Client: The target is a putative DNA ligase from Caudoviricetes, possibly just one domain: MSVTIVSVYLKTESGDGYLFTYDRVESVDEFVELVEKDLGDELAYVYSIDLNAMYTRTETYEYADALQKRINEMADDE

My starting binder is this antibody Fv: VH: EVQLVQSGAEVKKPGESLKISCKGSGYTSTRLIIGWVRQMPGKGLEWMGIILPKSGKTRYSPSFQGQVTISADKSITTAYLQWSSLKASDTAMYYCARRRYKDNVYFLDLWGQGTLVTVSS VL: DIVMTQTPLSSPVTLGQPASISCRSSQSLVNFFGNRLLSWLQQRPGQPPRLLIYEASTRASGVPDRFSGSGAGTDFTLKISRVEAEDVGVYYCMQSEDYPRTFGGGTKVEIK

Predicted starting complex, target first:
Amino acid sequence: MSVTIVSVYLKTESGDGYLFTYDRVESVDEFVELVEKDLGDELAYVYSIDLNAMYTRTETYEYADALQKRINEMADDE
Amino acid sequence: EVQLVQSGAEVKKPGESLKISCKGSGYTSTRLIIGWVRQMPGKGLEWMGIILPKSGKTRYSPSFQGQVTISADKSITTAYLQWSSLKASDTAMYYCARRRYKDNVYFLDLWGQGTLVTVSS
Amino acid sequence: DIVMTQTPLSSPVTLGQPASISCRSSQSLVNFFGNRLLSWLQQRPGQPPRLLIYEASTRASGVPDRFSGSGAGTDFTLKISRVEAEDVGVYYCMQSEDYPRTFGGGTKVEIK
């Protein structure tokens, strides 16, 4: 049902690496919104996602995949 | 559909400045992210750096940091590579390439025709 | 920087015979999703590089099926099943797992 802690490391083309940790994330949509709020426009320039969630591997990949889909959308919208 | 068209060959003397261009044609609403690659005569390919469209931010390969300037016009339809003071060792072919990152795969799928820069005294 | 080591330096091949090019990276090119961030480029004489293969084994649009890529981790191979005259040129591997992007030294394929 819920993922208590999500840690994500994102590398962007600008050379910056971003590490975010979110407590009590309850959905993939919430996760994507949190990351986008924190990273802003730099999300469009991500080229590496490395994610560790404290729950199952399946949920970890679902969260990472949802974030990747948002990155794809931002590239296409440009 | 999209092409990258580079400016023409240049013959220069050491110490002169130079700015070469890479223009996307057939451009749609898709964001163009342009990287630059050097190929010295008879040698392989070297990554120089990249420019991000809207922010104008650049990232250079360490060996090129401080050696060249990568820029773009405001519309990001044209990217530039420029030197403030050319050296004979800058003689090379310079390519621009389109960067794609989609479905967690990164690749350079479109390349300009190249700009030959010759620097000789 | 990830070092990319290509062998052989030169591959003279009889028309219609296979060619095989090796690329070895100094560290794994597999990302979080399990994709291999290794591309193969072809540079024909006097022409710019052209993307042949990405994600180690996926052919780019318009690339003939005589070109195939394989490999895992740090060892990758490009094969041309039957070399044609138009395949003459220099082939480069490129990694995109980490910054800066780095290329192998190139392998010249030529007809003997």
């Amino acid at each position: 049902m819920s993922v208590t802690i999500v840690s994500v490391y994102l590398k962007t083309e600008s050379g910056d690496g971003y590490l975010f940790t979110y407590d009590r994330v309850e959905s993939v949509d919430e996760f994507v919104e949190l990351v986008e709020k924190d990273l802003g426009d730099e999300l469009a320039y991500v080229y590496s996602i490395d994610l560790n969630a404290m729950y199952t591997r399946t949920e970890t990949y679902e969260y990472a995949d949802a974030l990747q889909k948002r990155i794809n959308e931002m590239a296409d919208d440009e | 559909e999209v092409q990258l068209v580079q400016s023409g060959a240049e013959v220069k003397k050491p110490g002169e400045s130079l700015k070469i261009s890479c223009k996307g044609s057939g451009y749609t609403s898709t964001r163009l992210i342009i990287g630059w690659v050097r190929q010295m005569p008879g040698k392989g390919l070297e990554w120089m750096g990249i420019i991000l469209p809207k922010s104008g931010k650049t990232r250079y390969s360490p060996s090129f940091q401080g050696q060249v300037t990568i820029s773009a016009d405001k519309s990001i339809t044209t990217a530039y590579l420029q030197w403030s003071s050319l050296k004979a060792s800058d003689t090379a072919m310079y390519y621009c390439a389109r960067r794609r990152y989609k479905d967690n795969v990164y690749f350079l799928d479109l390349w300009g025709q190249g700009t030959l820069v010759t620097v000789s005294s | 920087d990830i070092v990319m080591t290509q062998t052989p330096l030169s591959s003279p091949v009889t028309l219609g015979q296979p060619a095989s090019i090796s690329c070895r990276s100094s560290q794994s090119l597999v990302n979080f999703f399990g994709n291999r961030l290794l591309s193969w480029l072809q540079q024909r004489p006097g022409q710019p590089p052209r993307l042949l293969i990405y994600e180690a084994s996926t052919r780019a649009s318009g690339v003939p099926d005589r070109f195939s890529g394989s490999g895992a981790g740090t060892d990758f191979t490009l094969k041309i099943s039957r070399v044609e005259a138009e395949d003459v040129g220099v082939y480069y591997c490129m990694q995109s797992e980490d910054y800066p992007r780095t290329f192998g030294g190139g392998t010249k394929v030529e007809i003997k």

What does the site look like?

Consultant: Numbering sequentially along each chain, target E13 sits in a loop, salt-bridged to heavy R99 and light R101. Target Y45 lies against heavy CDR-H1 and CDR-H2, while CDR-H3 reaches target V46, Y47 and the helix bearing Q68. Light F32 and F33 cover a patch around target I49 and A64. All structures and binding effects here are computed estimates, untested by experiment. Each candidate is compared with the template, meaning the best design so far.

Client: Is complex formation favoured or disfavoured by heavy Y106I with light R101Y?

Consultant: Strongly disfavoured, by prediction. In the template, both CDR3 residues rest against target Y47 and engage target E13, the tyrosine by a hydrogen bond and the arginine by a salt bridge. Removing both the hydroxyl and the charge may leave that acid short of partners, but the candidate has no reliable pose to confirm it.

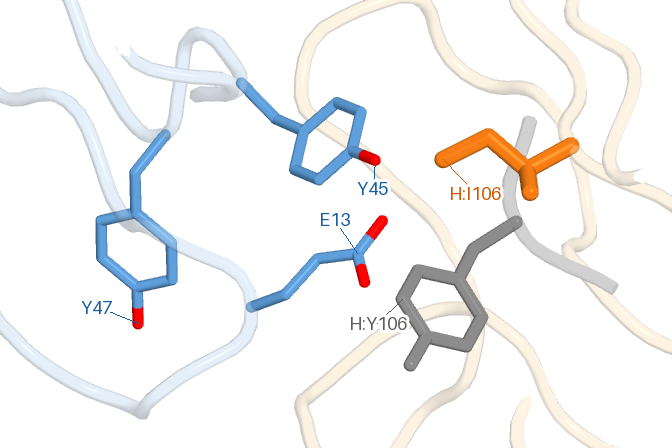
Heavy Y106I beside target E13, Y45 and Y47, with the old side chain gray, the new one orange and target residues blue. The close-ups each come from a single predicted structure, whose polar contacts are dashed; the text goes by what most predictions agree on, which may be fewer bonds.

Client: Is the effect of heavy N104G with light F33Y on affinity positive, negative, or null?

Consultant: Negative, as modelled. Heavy N104 in CDR-H3 touches target Q68 and hydrogen-bonds to it through the backbone, while light F33 in CDR-L1 covers target I49 and A64. Glycine could loosen the loop, or a hydroxyl could suit that nonpolar patch poorly. The new geometry is uncertain.

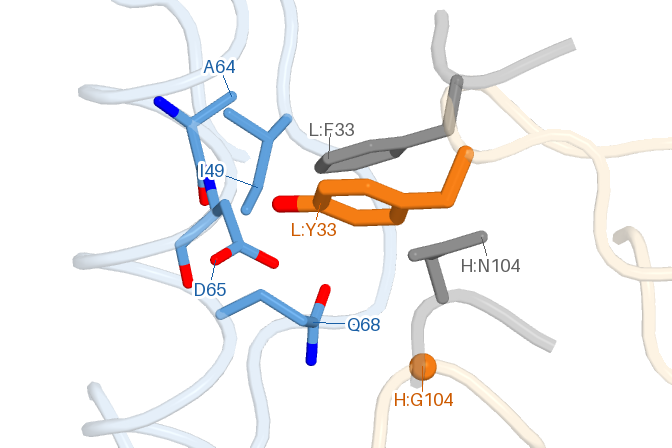
Light F33Y and heavy N104G with target I49, A64, D65 and Q68.

Client: Give me a call on heavy Y106L: keep, cut, or indifferent?

Consultant: Indifferent; predicted binding is about flat, so the template stays. Leucine retains the contact with target Y47 but gives up tyrosine's packing and hydrogen bond with target E13. That suggests the hydroxyl is dispensable while the other partners of E13 remain.

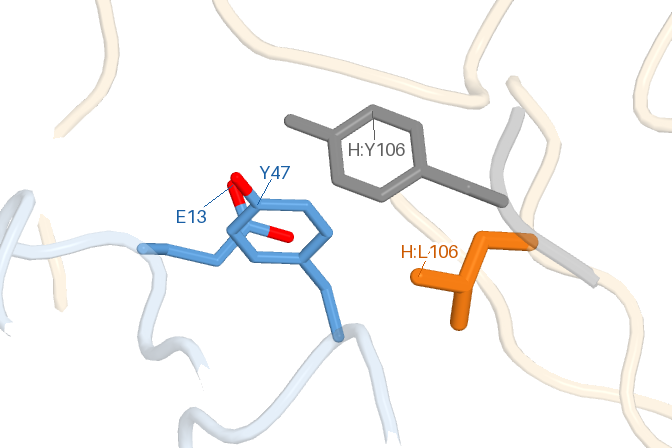
Heavy Y106L beside target E13 and Y47.

Client: If you tried heavy P53F with heavy R99V, what would you anticipate?

Consultant: A large decline in predicted binding. Heavy P53 in CDR-H2 sits against target Y45. Heavy R99 in CDR-H3 pairs with target E13 and hydrogen-bonds to the target V46 backbone, neither of which a valine side chain can do. That is a plausible cause, though the bulky phenylalanine may contribute, and no dependable pose emerges.

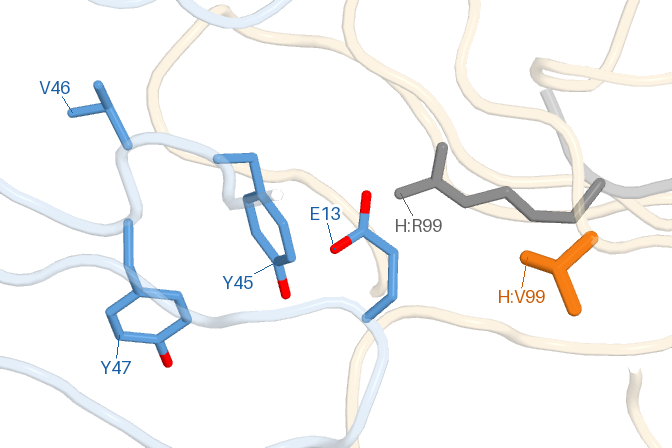
Heavy R99V among target E13, Y45, V46 and Y47.

Client: Can you tell me whether light R101K improves or worsens binding?

Consultant: It is predicted to worsen it. This CDR-L3 arginine forms a salt bridge with target E13 and leans on target Y47. Lysine keeps the charge but lacks the flat guanidinium group, which may fit better here. The candidate cannot be placed confidently, so that remains tentative.

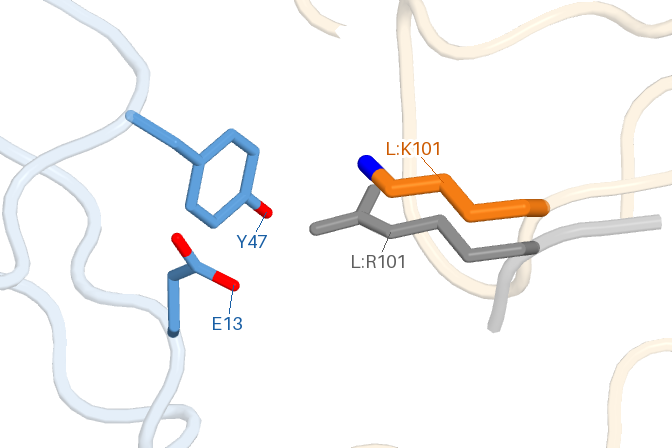
Light R101K beside target E13 and Y47.

Client: Do heavy R59E and heavy R99K together favour or disfavour the complex?

Consultant: They disfavour it in the model. Heavy R59 in CDR-H2 lies along target E13, S14 and G15, so glutamate would put one acid near another. Lysine at heavy 99 may also struggle to hold both target E13 and the V46 backbone. With two edits and no trustworthy pose, either could be responsible.

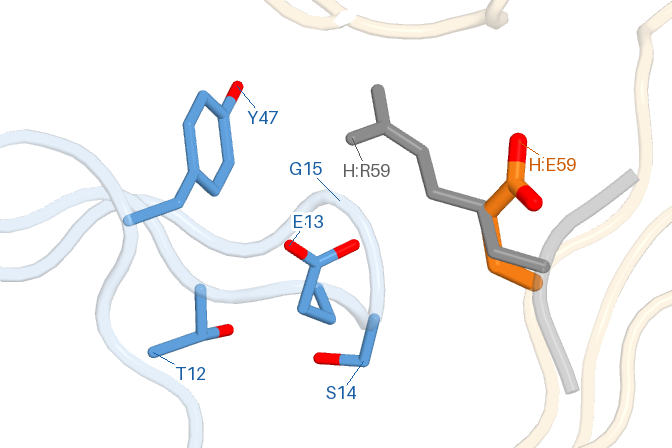
Heavy R59E with target T12, E13, S14, G15 and Y47.

Client: Is heavy T30D with light R101K positive, negative, or null for affinity?

Consultant: Roughly null, by prediction, and neither is carried forward. Heavy 30 in CDR-H1 goes from grazing target A75 and D76 to grazing target Y45. Light K101 loses the bridge to target E13 and only brushes Y47. These contacts don't explain why the pair fares better than the lysine alone.

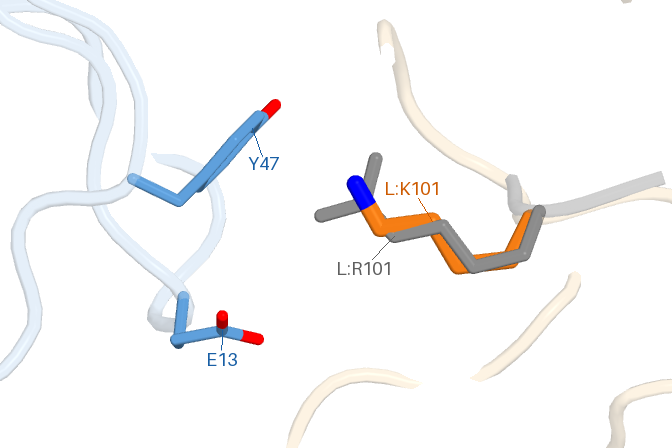
Light R101K near target E13 and Y47.

Client: Keep, cut, or indifferent on heavy R59W with heavy K102A?

Consultant: Indifferent; computed binding hardly moves, and the template stands. Tryptophan covers target E13, S14 and G15 as arginine does, suggesting that packing matters more than positive charge there. Heavy K102 in CDR-H3 only skims target N72, so alanine forfeits little by making no lasting contact.

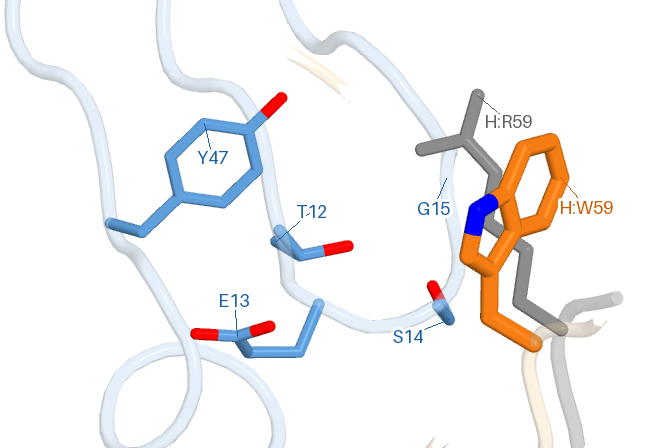
Heavy R59W with target T12, E13, S14, G15 and Y47.

Client: What would you anticipate from heavy S55R with heavy K57Q?

Consultant: An improvement in predicted binding, and this candidate becomes the template. In CDR-H2, heavy S55 scarcely reaches target Y45, whereas arginine forms a salt bridge with target D41 and a hydrogen bond to the target M74 backbone. Heavy 57 trades its contact with target S14 and bridges to D16 and E42 for a hydrogen bond from its backbone to target Y45. Light E97 also picks up target K11. Arginine's longer reach to an acid plausibly helps, but neither edit is isolated.

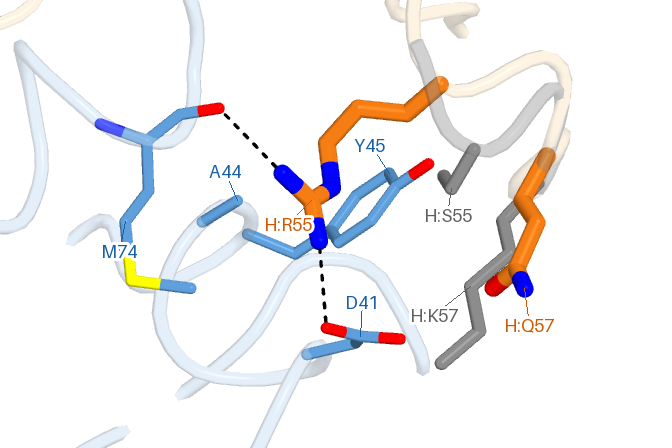
Heavy K57Q and S55R with target D41, A44, Y45 and M74, the old binder laid onto the new pose.

Client: Does heavy R31F with heavy D103L improve or worsen binding?

Consultant: It worsens predicted binding greatly. In this template, heavy R31 in CDR-H1 forms a salt bridge with target D76, which phenylalanine cannot replace. Heavy D103 in CDR-H3 only grazes target Q68. Two hydrophobic groups probably suit this polar surface badly, although their placement is unresolved.

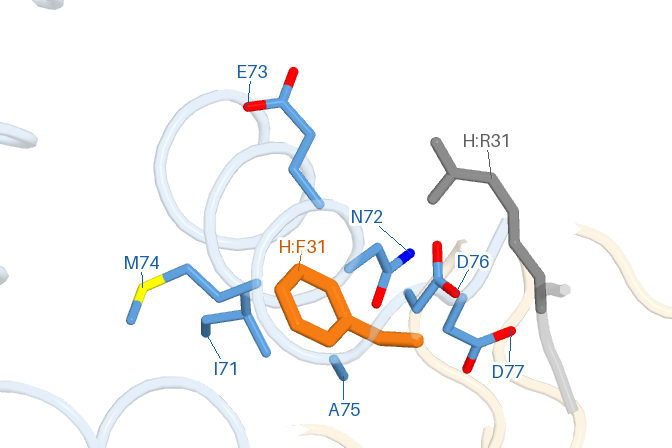
Heavy R31F by target residues I71 through D77, the candidate laid onto the template's pose.

Client: Is complex formation favoured or disfavoured by heavy D103F with light F32M?

Consultant: Heavily disfavoured, as computed. Light F32 in CDR-L1 rests on target D50, and its backbone hydrogen-bonds to target R57. Flexible methionine may be a poor substitute for that ring, while heavy 103 again loses its charge. No convincing pose is available to separate those possibilities.

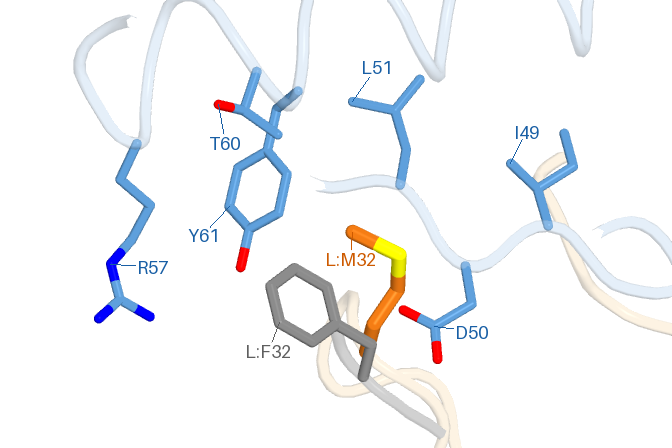
Light F32M with target I49, D50, L51, R57, T60 and Y61.

Client: And heavy D103L alone: positive, negative, or null?

Consultant: Negative for predicted affinity, with no settled pose. The aspartate's faint contact with target Q68 doesn't explain this. It may support the shape of CDR-H3, or the position may simply prefer a polar group.

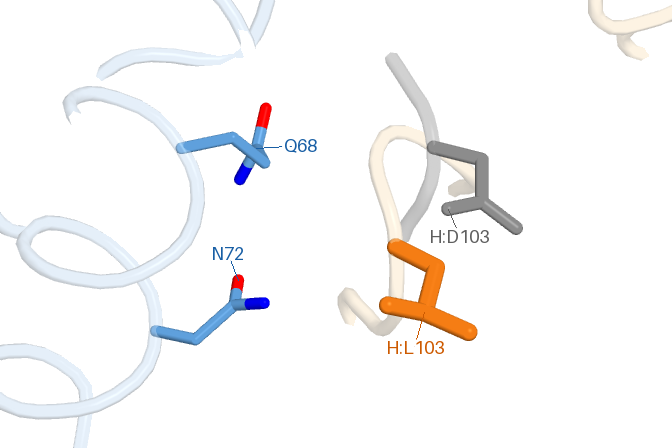
Heavy D103L near target Q68 and N72.

Client: What's your call on light D98W: keep, cut, or indifferent?

Consultant: Indifferent; expected binding is about level, so aspartate stays. This CDR-L3 position loses its salt bridge to target K11, and tryptophan only brushes target K11 and Y47. The pose shifts, however, and heavy Y106 gains hydrogen bonds to target Q68 and the V46 backbone, which may compensate.

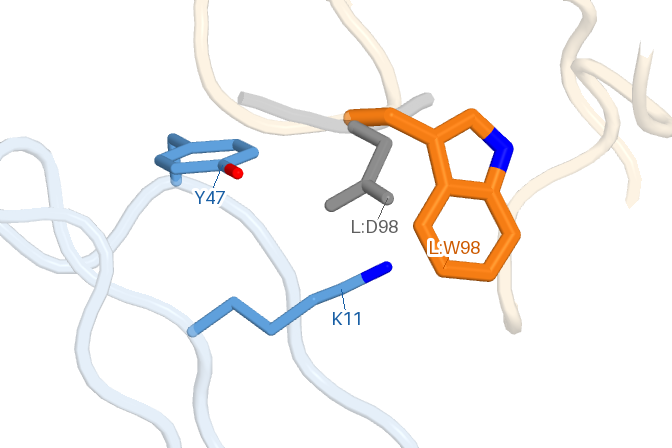
Light D98W beside target K11 and Y47.

Client: If you tried heavy T30Y with heavy Q57Y, what would you expect?

Consultant: A decline in modelled binding. Heavy 30 has no steady target contact either way. Heavy Y57 settles against target S14, replacing the backbone hydrogen bond to target Y45, and hydrogen bonds from heavy N104 to target Q68 and light E97 to target K11 disappear. The added packing seems not to repay those losses.

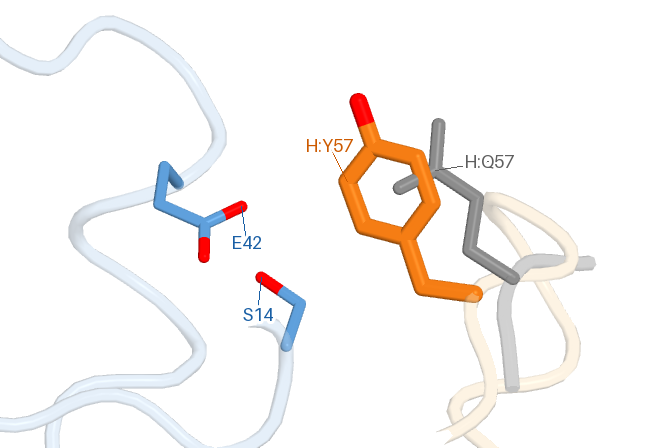
Heavy Q57Y with target S14 and E42, the old binder laid onto the new pose.

Client: Can you tell me whether heavy I50T improves or worsens binding?

Consultant: Worsens it, by prediction. Heavy I50 in CDR-H2 presses against target E13, which the smaller threonine hardly reaches. Heavy Y106 also loses its hydrogen bond to that glutamate. Isoleucine's nonpolar bulk probably helps seat the target loop.

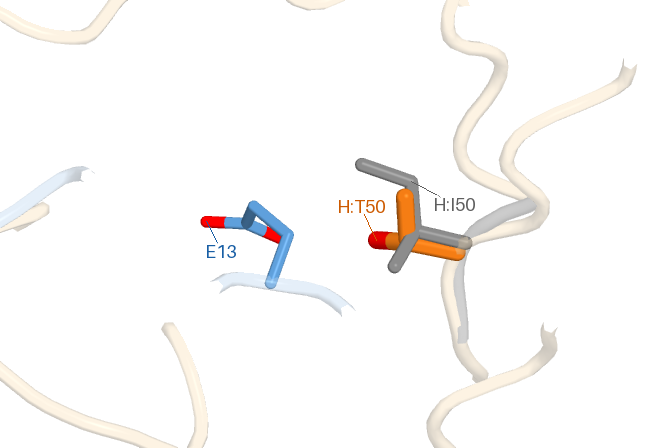
Heavy I50T beside target E13, the old binder laid onto the new pose.

Client: Is complex formation favoured or disfavoured by heavy Y101R?

Consultant: Strongly favoured in the prediction, making this the template. The CDR-H3 tyrosine lies against target V46, Y47, Q68 and I71, with hydrogen bonds that include one to Q68. Arginine instead lies along target N72 and D77, hydrogen-bonding to the first and salt-bridging the second. The pose shifts, adding hydrogen bonds from heavy Q57 to target E42, heavy R59 to the target T12 backbone, and the heavy D103 backbone to target Q68, while heavy Y106 releases target E13. A long cation appears to suit the target's acidic tail, though the rearrangement may supply part of the gain.

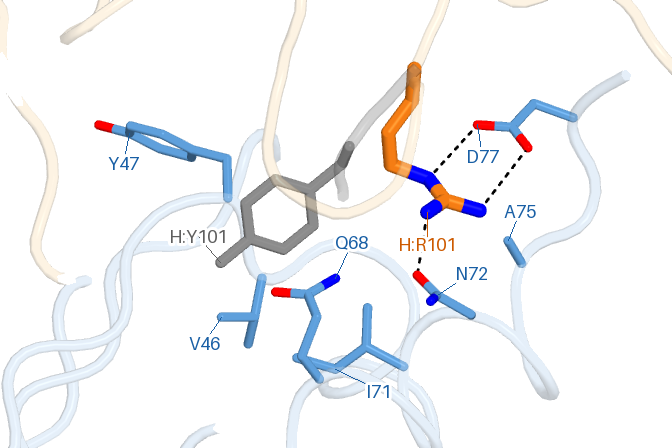
Heavy Y101R with target V46, Y47, Q68, I71, N72 and D77.

Client: Is heavy Q57R with heavy R101W positive, negative, or null for affinity?

Consultant: Sharply negative, as predicted. Heavy R57 turns a hydrogen bond with target E42 into a salt bridge. Heavy W101, however, leaves target N72 and D77 to lie on Q68 and I71, and heavy D103 loses its hydrogen bonds to that helix. Losing the link to the tail is the likelier cause, though the edits come together.

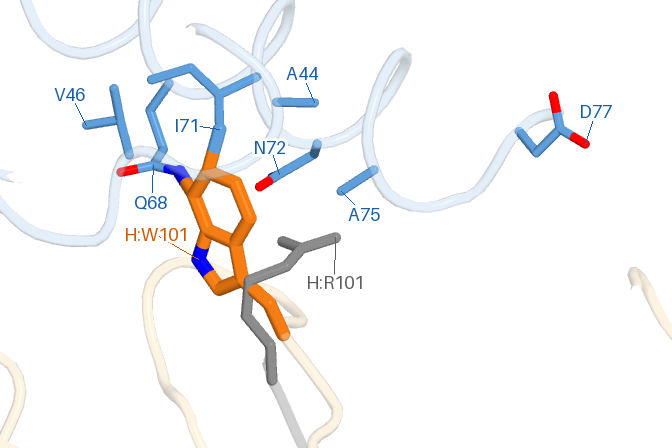
Heavy R101W with target V46, Q68, I71, N72 and D77.

Client: Give me a call on heavy R101Y with heavy Y106P.

Consultant: Cut; predicted binding is far weaker. Tyrosine returns to target Y47 and Q68, giving up the D77 bridge. Proline has no lasting target contact, whereas heavy Y106 touches target Y47 and hydrogen-bonds to the V46 backbone, and it may also distort CDR-H3. Light R101 regains its bridge to target E13, apparently too little to compensate.

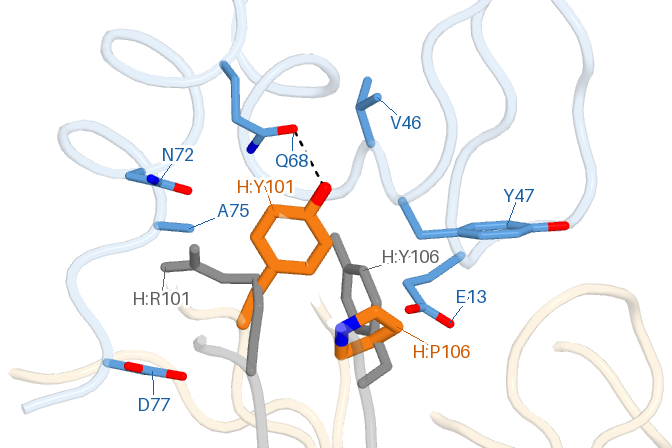
Heavy R101Y and Y106P with target E13, V46, Y47, Q68, N72 and D77.

Client: Which design comes out best overall?

Consultant: The one carrying heavy S55R, K57Q and Y101R. It is predicted to bind far better than the start, with a confidently modelled interface. Its sequence is: VH: EVQLVQSGAEVKKPGESLKISCKGSGYTSTRLIIGWVRQMPGKGLEWMGIILPKRGQTRYSPSFQGQVTISADKSITTAYLQWSSLKASDTAMYYCARRRRKDNVYFLDLWGQGTLVTVSS VL: DIVMTQTPLSSPVTLGQPASISCRSSQSLVNFFGNRLLSWLQQRPGQPPRLLIYEASTRASGVPDRFSGSGAGTDFTLKISRVEAEDVGVYYCMQSEDYPRTFGGGTKVEIK

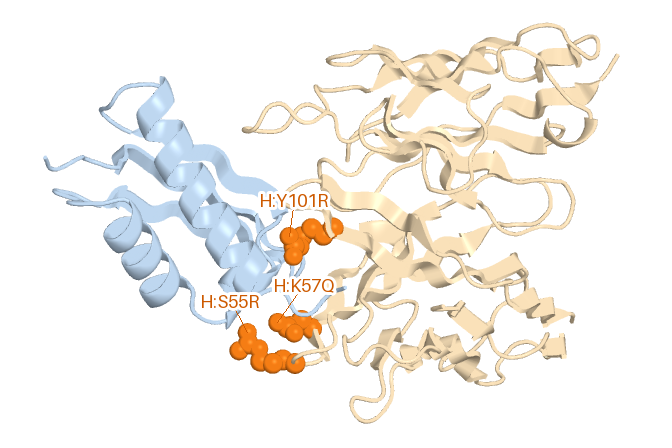
The whole final complex, with the target pale blue, the binder pale orange and side chains that differ from the start as orange spheres.

Client: So what does this target want from a binder?

Consultant: The predictions favour long, positive side chains placed where they reach its acids. The clearest case is heavy R101, against target N72 and D77. In the final model, heavy R99 bridges target E13 and D77, heavy R98 pairs with target E78, and heavy R55 now pairs with target E42, which also takes a hydrogen bond from heavy Q57.

Around those charges, they favour nonpolar bulk at heavy 50, a large side chain at heavy 59 along the target's E13 loop, and one at heavy 106 that can cover target Y47. Aromatic light F32 and F33 cover target I49 and A64 and seem worth keeping, although the evidence comes from paired edits. Heavy D103, which ends up hydrogen-bonded to target Q68 and N72, is best left polar. Heavy Y106L, light D98W and the heavy R59W and K102A pair look tolerated on earlier templates, without a gain.

The predictions argue against aromatics at heavy 101, hydrophobic residues at heavy 103, threonine at heavy 50 and light R101K on its own. Paired edits also suggest avoiding replacement of heavy R99, an acid at heavy 59 or proline at heavy 106. Above all, keep the arginines that reach target E13 and the acidic tail.